The target was a prophage protein from Enterobacterales, or possibly one domain of it, with the sequence: MTSVLNIDEQLSNVQAVMTALRAMNATVHSVMLKGSQPVIRIARNGHCAKLIENGVARYVLNGVNNNGRFRQGEFEQHGCRIIWSESLH

The binding site comprised β-strands and adjoining loops, mixing hydrophobic, polar and basic side chains. The starting binder was a nanobody: EVQLVESGGGLVQPGRSLTLSCAASGFTVEDNDMGWYRQAPGKQRELVAAIGEDSYLWADSVKGRFTISRDNAKNSIYLQMNSLRPEDTALYYCARILWRGGLVDYEYWGQGTQVTVSS

A model of the two together, with the target as the first chain:
């Protein structure tokens, strides 16, 4: 990896996206600043479904845990990667 | 010292199968979350599959084709790759990972083993 945002730039991006996430009433579970861009995990809500319908978000990962099958959706905004997990019961 | 040694890569025809192996030393795979990443020329490294204590996951692009597993007695993990396609061509890395709250990132990875799928 030859280019990575510095920590001040990453924090600025997180501030911007947190404002947008609050506006969509998203619950933030965690923020990770390791890697090339910030990754923010949110609770699934109705806005996630709309983002999928609009083609802004997509499901990229599948899995199984002790609660059964799940998938992980993601989108990018303000230089941050936003992810959520949802059950496939 | 943590070491991860991948093997099993090679040149295969489309539609064929290949099994990658990763031998770990310096820690036990049973006690750690493990994963496979791949990187194709000109692309970013991507997570292909991960295995944890009670969980495993896989990339949508390999759904139904690749399976991660581990053998605690051999302190190793494997990636079974079926129905290989040219787009699976990449350098494949074994990794010890952090898997917290749905977030997955690597801690360590090996030297990689090349998989080339070509007619």

All structures and binding outcomes described here were predicted by computer, and none was measured. Numbering is sequential along each chain rather than by an antibody scheme, and residues belong to the binder unless assigned to the target.

Initially, Y56 and W58 in CDR2 and framework residue D60 formed backbone hydrogen bonds with target V64, N62 and V60, respectively, much as neighbouring strands do. CDR3 touched target M32, K34, V39, R41 and I83. Each round modified the current lead, the best design up to that point.

## Round 1: position 58

W58→L, in CDR2, gave a predicted loss. Besides its backbone pairing, the tryptophan had rested against target N62, G63 and V64. The variant could not be placed reliably, but leucine may have been too small to cover this stretch.

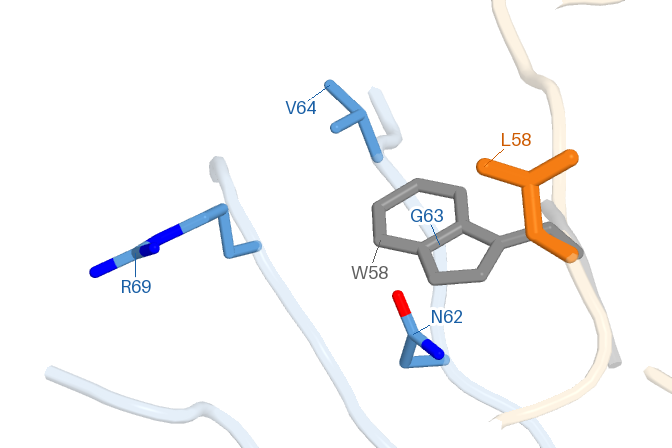
W58→L beside target N62, G63 and V64, with the old side chain gray, the new one orange and target residues blue. In every panel, a dashed line is a polar contact in that particular model; the text follows the consensus of the predictions, so the two can differ.

## Round 2: positions 56 and 58

A large predicted loss followed Y56→T with W58→Y. Both original rings had touched target V64, and shrinking them together may have stripped support from the backbone pairing. No dependable pose emerged to confirm this.

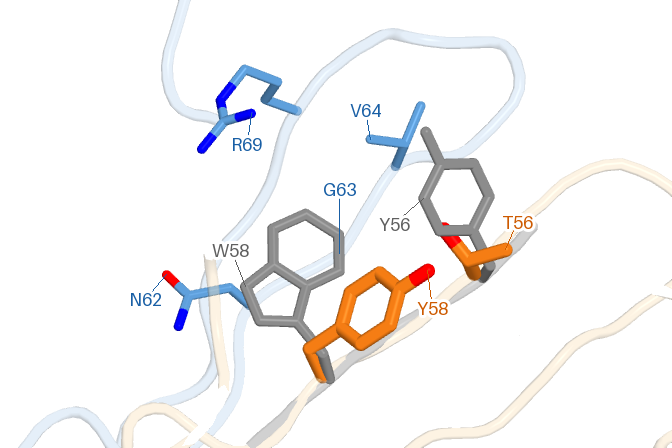
Y56→T and W58→Y, overlaid on the earlier pose near target N62, G63 and V64.

## Round 3: position 103

In CDR3, L103→W left predicted binding about the same. Tryptophan kept leucine's contacts with target M32, V39 and I83 and also reached target R81. This largely hydrophobic patch apparently accommodated extra bulk without rewarding it, and leucine stayed.

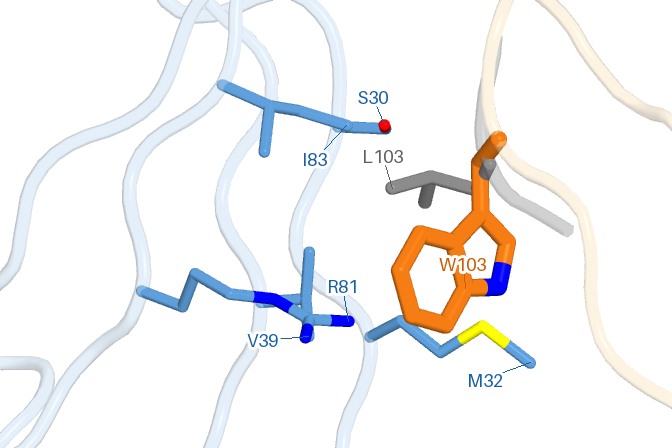
L103→W with target M32, V39, R81 and I83.

## Round 4: positions 54 and 56

Together, D54→S and Y56→L produced a predicted gain and entered the current lead. In CDR2, the aspartate had only grazed target V64, N65 and N66, whereas serine hydrogen-bonded to the last of these. Leucine preserved both the backbone bond and the packing with target V64. A small hydroxyl group plausibly suited the asparagine-bearing loop, although neither substitution was tested alone.

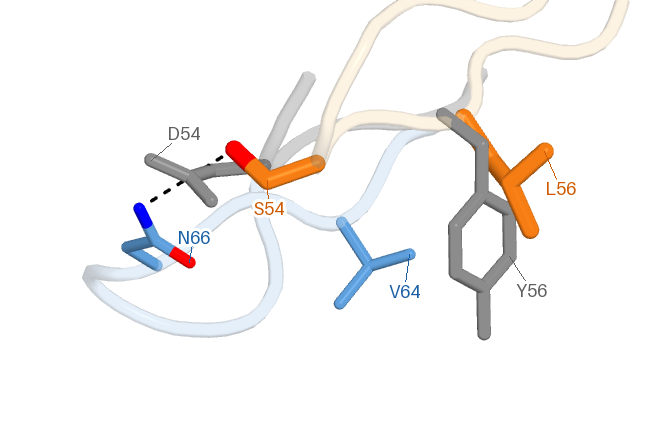
D54→S and Y56→L near target V64 and N66.

## Round 5: positions 59 and 103

Combining A59→V with L103→R brought a large predicted loss. A59 in CDR2 had lightly touched target V60, L61 and N62, while L103 had lain against target M32, V39 and I83. The variant's placement was uncertain. Valine might have crowded the paired backbones, or arginine's charge might have suited the hydrophobic patch poorly.

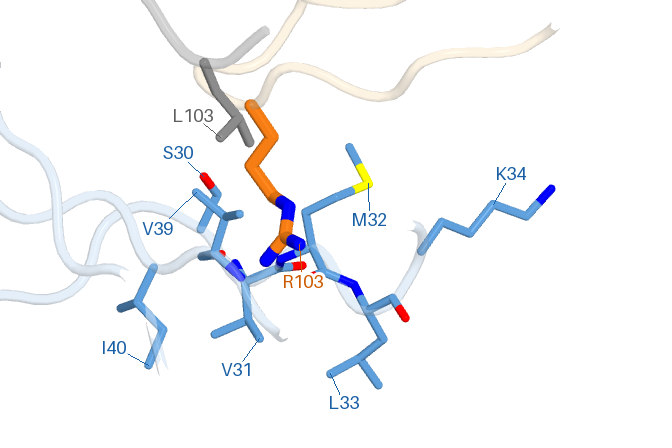
L103→R, overlaid on the earlier pose near target M32, K34 and V39.

## Round 6: positions 102 and 105

The CDR3 pair G102→I and D105→E also caused a large predicted loss. Glycine had skimmed target Q72 and I83, and aspartate had contacted target M32. Isoleucine could have strained the loop, but without a credible pose the cause remained open.

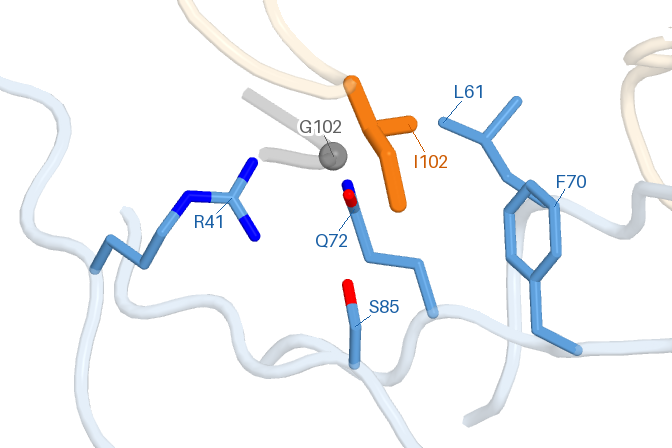
G102→I among target F70, Q72 and S85.

## Round 7: positions 101 and 102

G101→D with G102→Y made little predicted difference and was not retained. Aspartate replaced a backbone hydrogen bond to target R41 with packing and a salt bridge, and S55 gained contact with target N65. Tyrosine found no stable partner, losing glycine's marginal contacts with target Q72 and I83. These effects may have cancelled or simply been small.

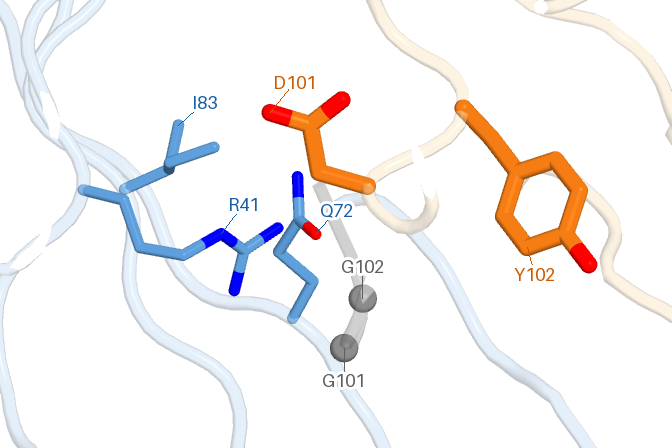
G101→D and G102→Y near target R41, Q72 and I83, with the old binder overlaid on the new pose.

## Round 8: positions 57 and 103

A predicted gain came from L57→M with L103→Y, and both were carried forward. Methionine, flexible and nonpolar, maintained the CDR2 contact with target L61 and F70. Tyrosine held on to target M32 and I83 but not V39. Elsewhere, framework Q44 hydrogen-bonded to target S36, and Y106 gained a backbone hydrogen bond with target K34. The benefit may therefore have reflected a wider adjustment of the interface.

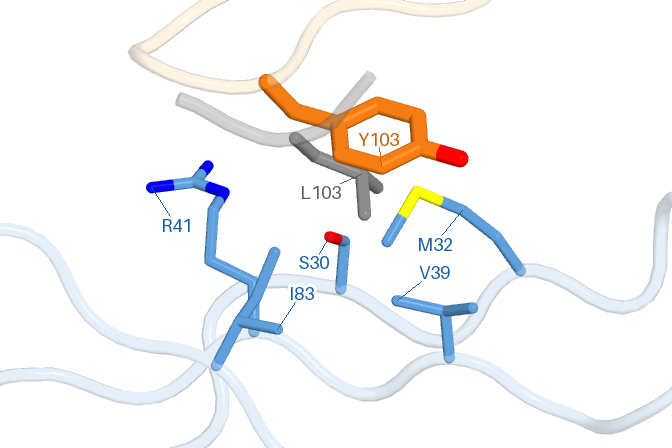
L103→Y with target M32, V39, R41 and I83.

## Round 9: position 102

The single substitution G102→T yielded a large predicted gain and joined the current lead. Glycine had scarcely reached target Q72 and S85. Threonine sat against target F70 and S85 and hydrogen-bonded to that serine, so its methyl and hydroxyl groups seemed well matched to adjacent aromatic and polar partners.

Other contacts shifted too. In the framework, Q44 gained packing and a hydrogen bond with target Q37, and L47 met target L61. Meanwhile, L56 lost its packing against target V64, and Y103 left target M32.

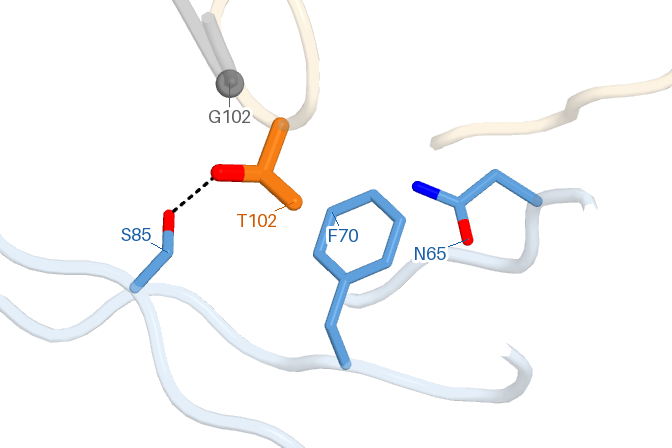
G102→T beside target N65, F70 and S85.

## Round 10: positions 56 and 103

L56→F with Y103→V resulted in a predicted loss. Phenylalanine kept the backbone bond to target V64 and restored packing there. Valine, however, touched only target R41, whereas tyrosine had also reached target I83. Losing that hydrophobic contact possibly outweighed the added CDR2 packing.

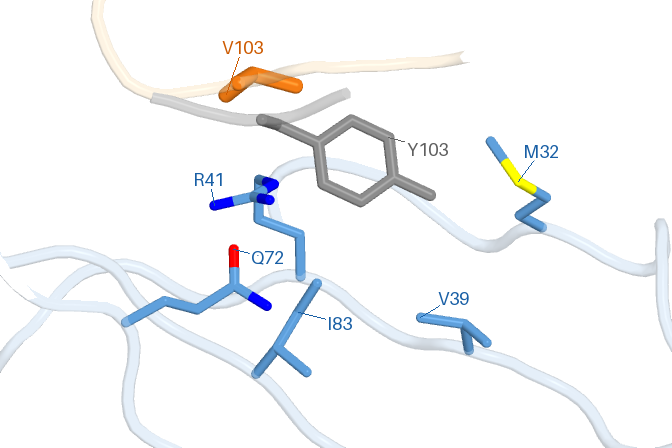
Y103→V near target R41 and I83.

## Round 11: positions 56 and 103

Pairing L56→T with Y103→L led to a large predicted loss. The backbone bond to target V64 survived, but leucine made no persistent contact where tyrosine had engaged target R41 and I83. Leucine had packed here in earlier designs, so its fit apparently depended on the surrounding sequence.

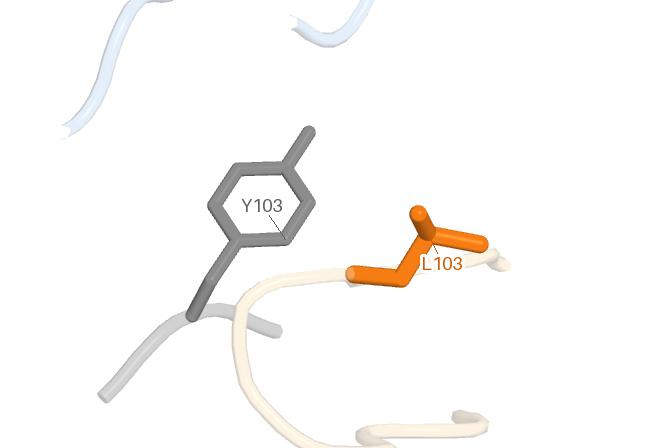
Y103→L, with the old binder overlaid on the new pose and no target residue close enough to draw.

## Round 12: positions 55 and 58

For S55→Y with W58→I, the predicted loss was large. Serine had contacted target N65, and tryptophan had covered target N62 and G63. No trustworthy pose was obtained. The result agreed with a preference for tryptophan at 58, although added bulk at 55 could have contributed.

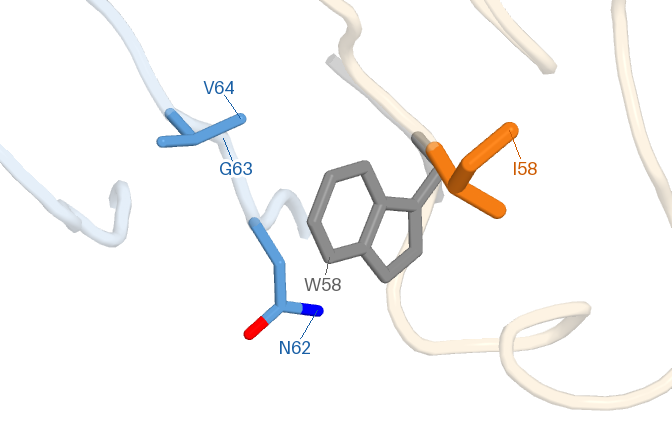
W58→I, overlaid on the earlier pose beside target N62, G63 and V64.

## Round 13: positions 100 and 106

Predicted binding held steady with R100→Q and Y106→D in CDR3, and neither was kept. Position 100 remained at the fringe of target R41. Aspartate retained the backbone hydrogen bond with target K34 and exchanged tyrosine's packing for a salt bridge, while T102 added a backbone hydrogen bond with target Q72. The charge pair may only have compensated for the lost ring.

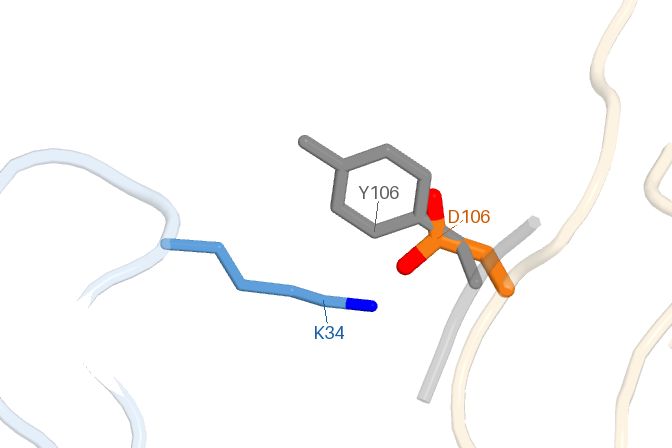
Y106→D beside target K34.

## Round 14: position 106

Y106→P was likewise about neutral in prediction, leaving the current lead unchanged. Proline gave up both the hydrogen bond and the packing with target K34, suggesting that these contributed little.

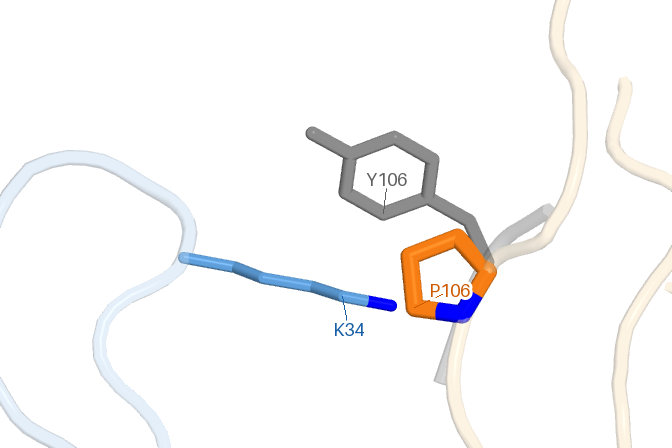
Y106→P near target K34.

## Round 15: positions 56 and 102

A large predicted loss accompanied L56→V with T102→F. Valine preserved the backbone bond to target V64, which W58 now also touched. Phenylalanine still lay against target F70 and S85 but lacked threonine's hydrogen bond, and Q44 lost its hold on target Q37. This was consistent with a role for the hydroxyl at 102, though valine's share was unresolved.

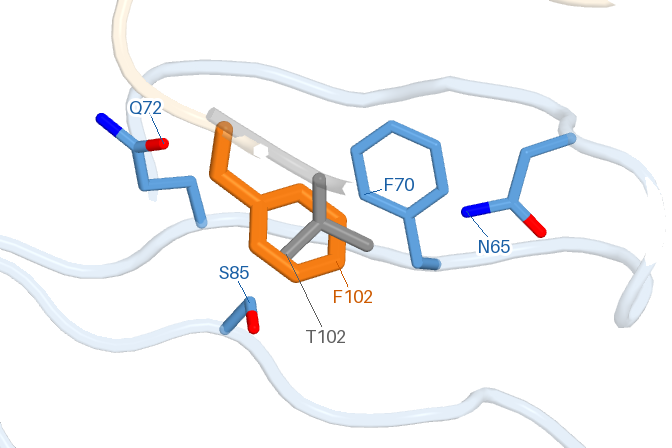
T102→F with target F70, Q72 and S85.

## Round 16: positions 102 and 103

T102→I and Y103→F together incurred a large predicted loss. Isoleucine merely brushed target Q72 instead of engaging target F70 and S85. Phenylalanine kept neither of tyrosine's contacts with target R41 and I83, and Q44 lost packing against target Q37. Removing both hydroxyl groups may have changed how CDR3 sat.

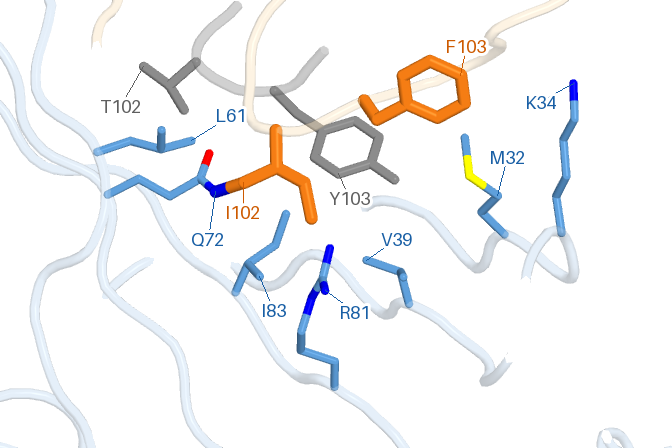
T102→I and Y103→F near target M32, Q72 and I83, with the old binder overlaid on the new pose.

## Round 17: position 56

On its own, L56→T gave a predicted loss. The backbone bond to target V64 persisted and M57 gained contact with target G63, so the contacts did not explain the result. The loss was smaller than in round 11, implying that Y103→L had added to the damage there.

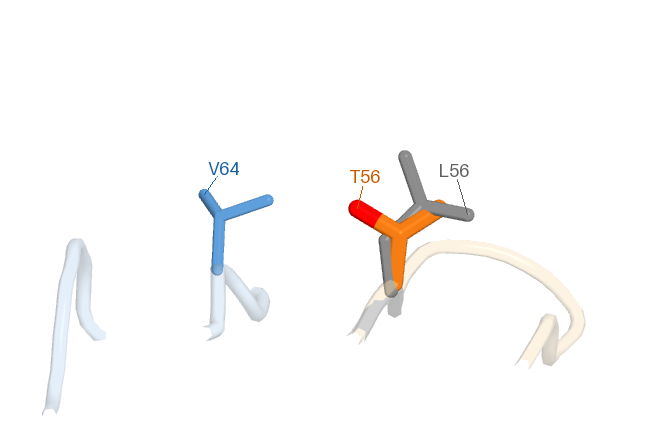
L56→T beside target V64.

## The final design

The best design was the one from round 9: EVQLVESGGGLVQPGRSLTLSCAASGFTVEDNDMGWYRQAPGKQRELVAAIGESSLMWADSVKGRFTISRDNAKNSIYLQMNSLRPEDTALYYCARILWRGTYVDYEYWGQGTQVTVSS

It carried D54→S, Y56→L, L57→M, G102→T and L103→Y. Together these gave a large predicted gain over the start, with moderate confidence in the modelled interface.

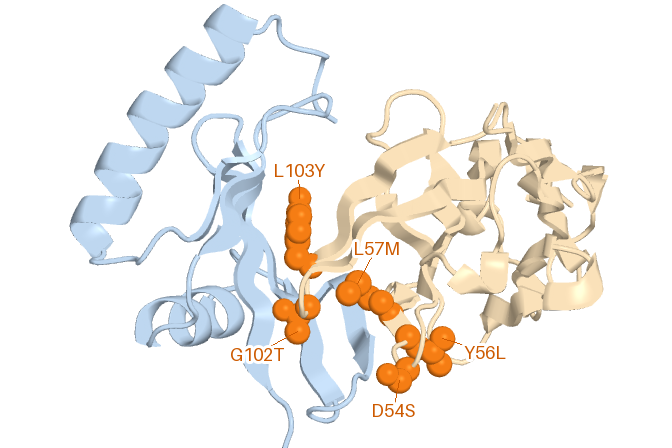
The final complex, with the target pale blue, the binder pale orange and side chains that differ from the start as orange spheres.

## What the predictions favored

The predictions favored a binder that paired its backbone at positions 56, 58 and 60 with target V64, N62 and V60. Along this segment, tryptophan was preferred at 58 and leucine over threonine at 56, with a nonpolar residue at 57 against target L61 and F70. Serine at 54 accompanied a gain, and framework Q44 and L47 extended the interface to target Q37 and L61.

In CDR3, the clearest preference was for threonine at 102, a small side chain able both to contact target F70 and to hydrogen-bond with target S85. Tyrosine suited 103, against target R41 and I83, though that evidence came from paired substitutions. Position 106 was tolerant, and variants adding salt bridges to target R41 or K34 brought no net benefit. The predictions argued against replacing W58 or placing threonine at 56 and, less directly, against bulky hydrophobic replacements for T102, arginine at 103, or smaller aliphatic replacements for Y103.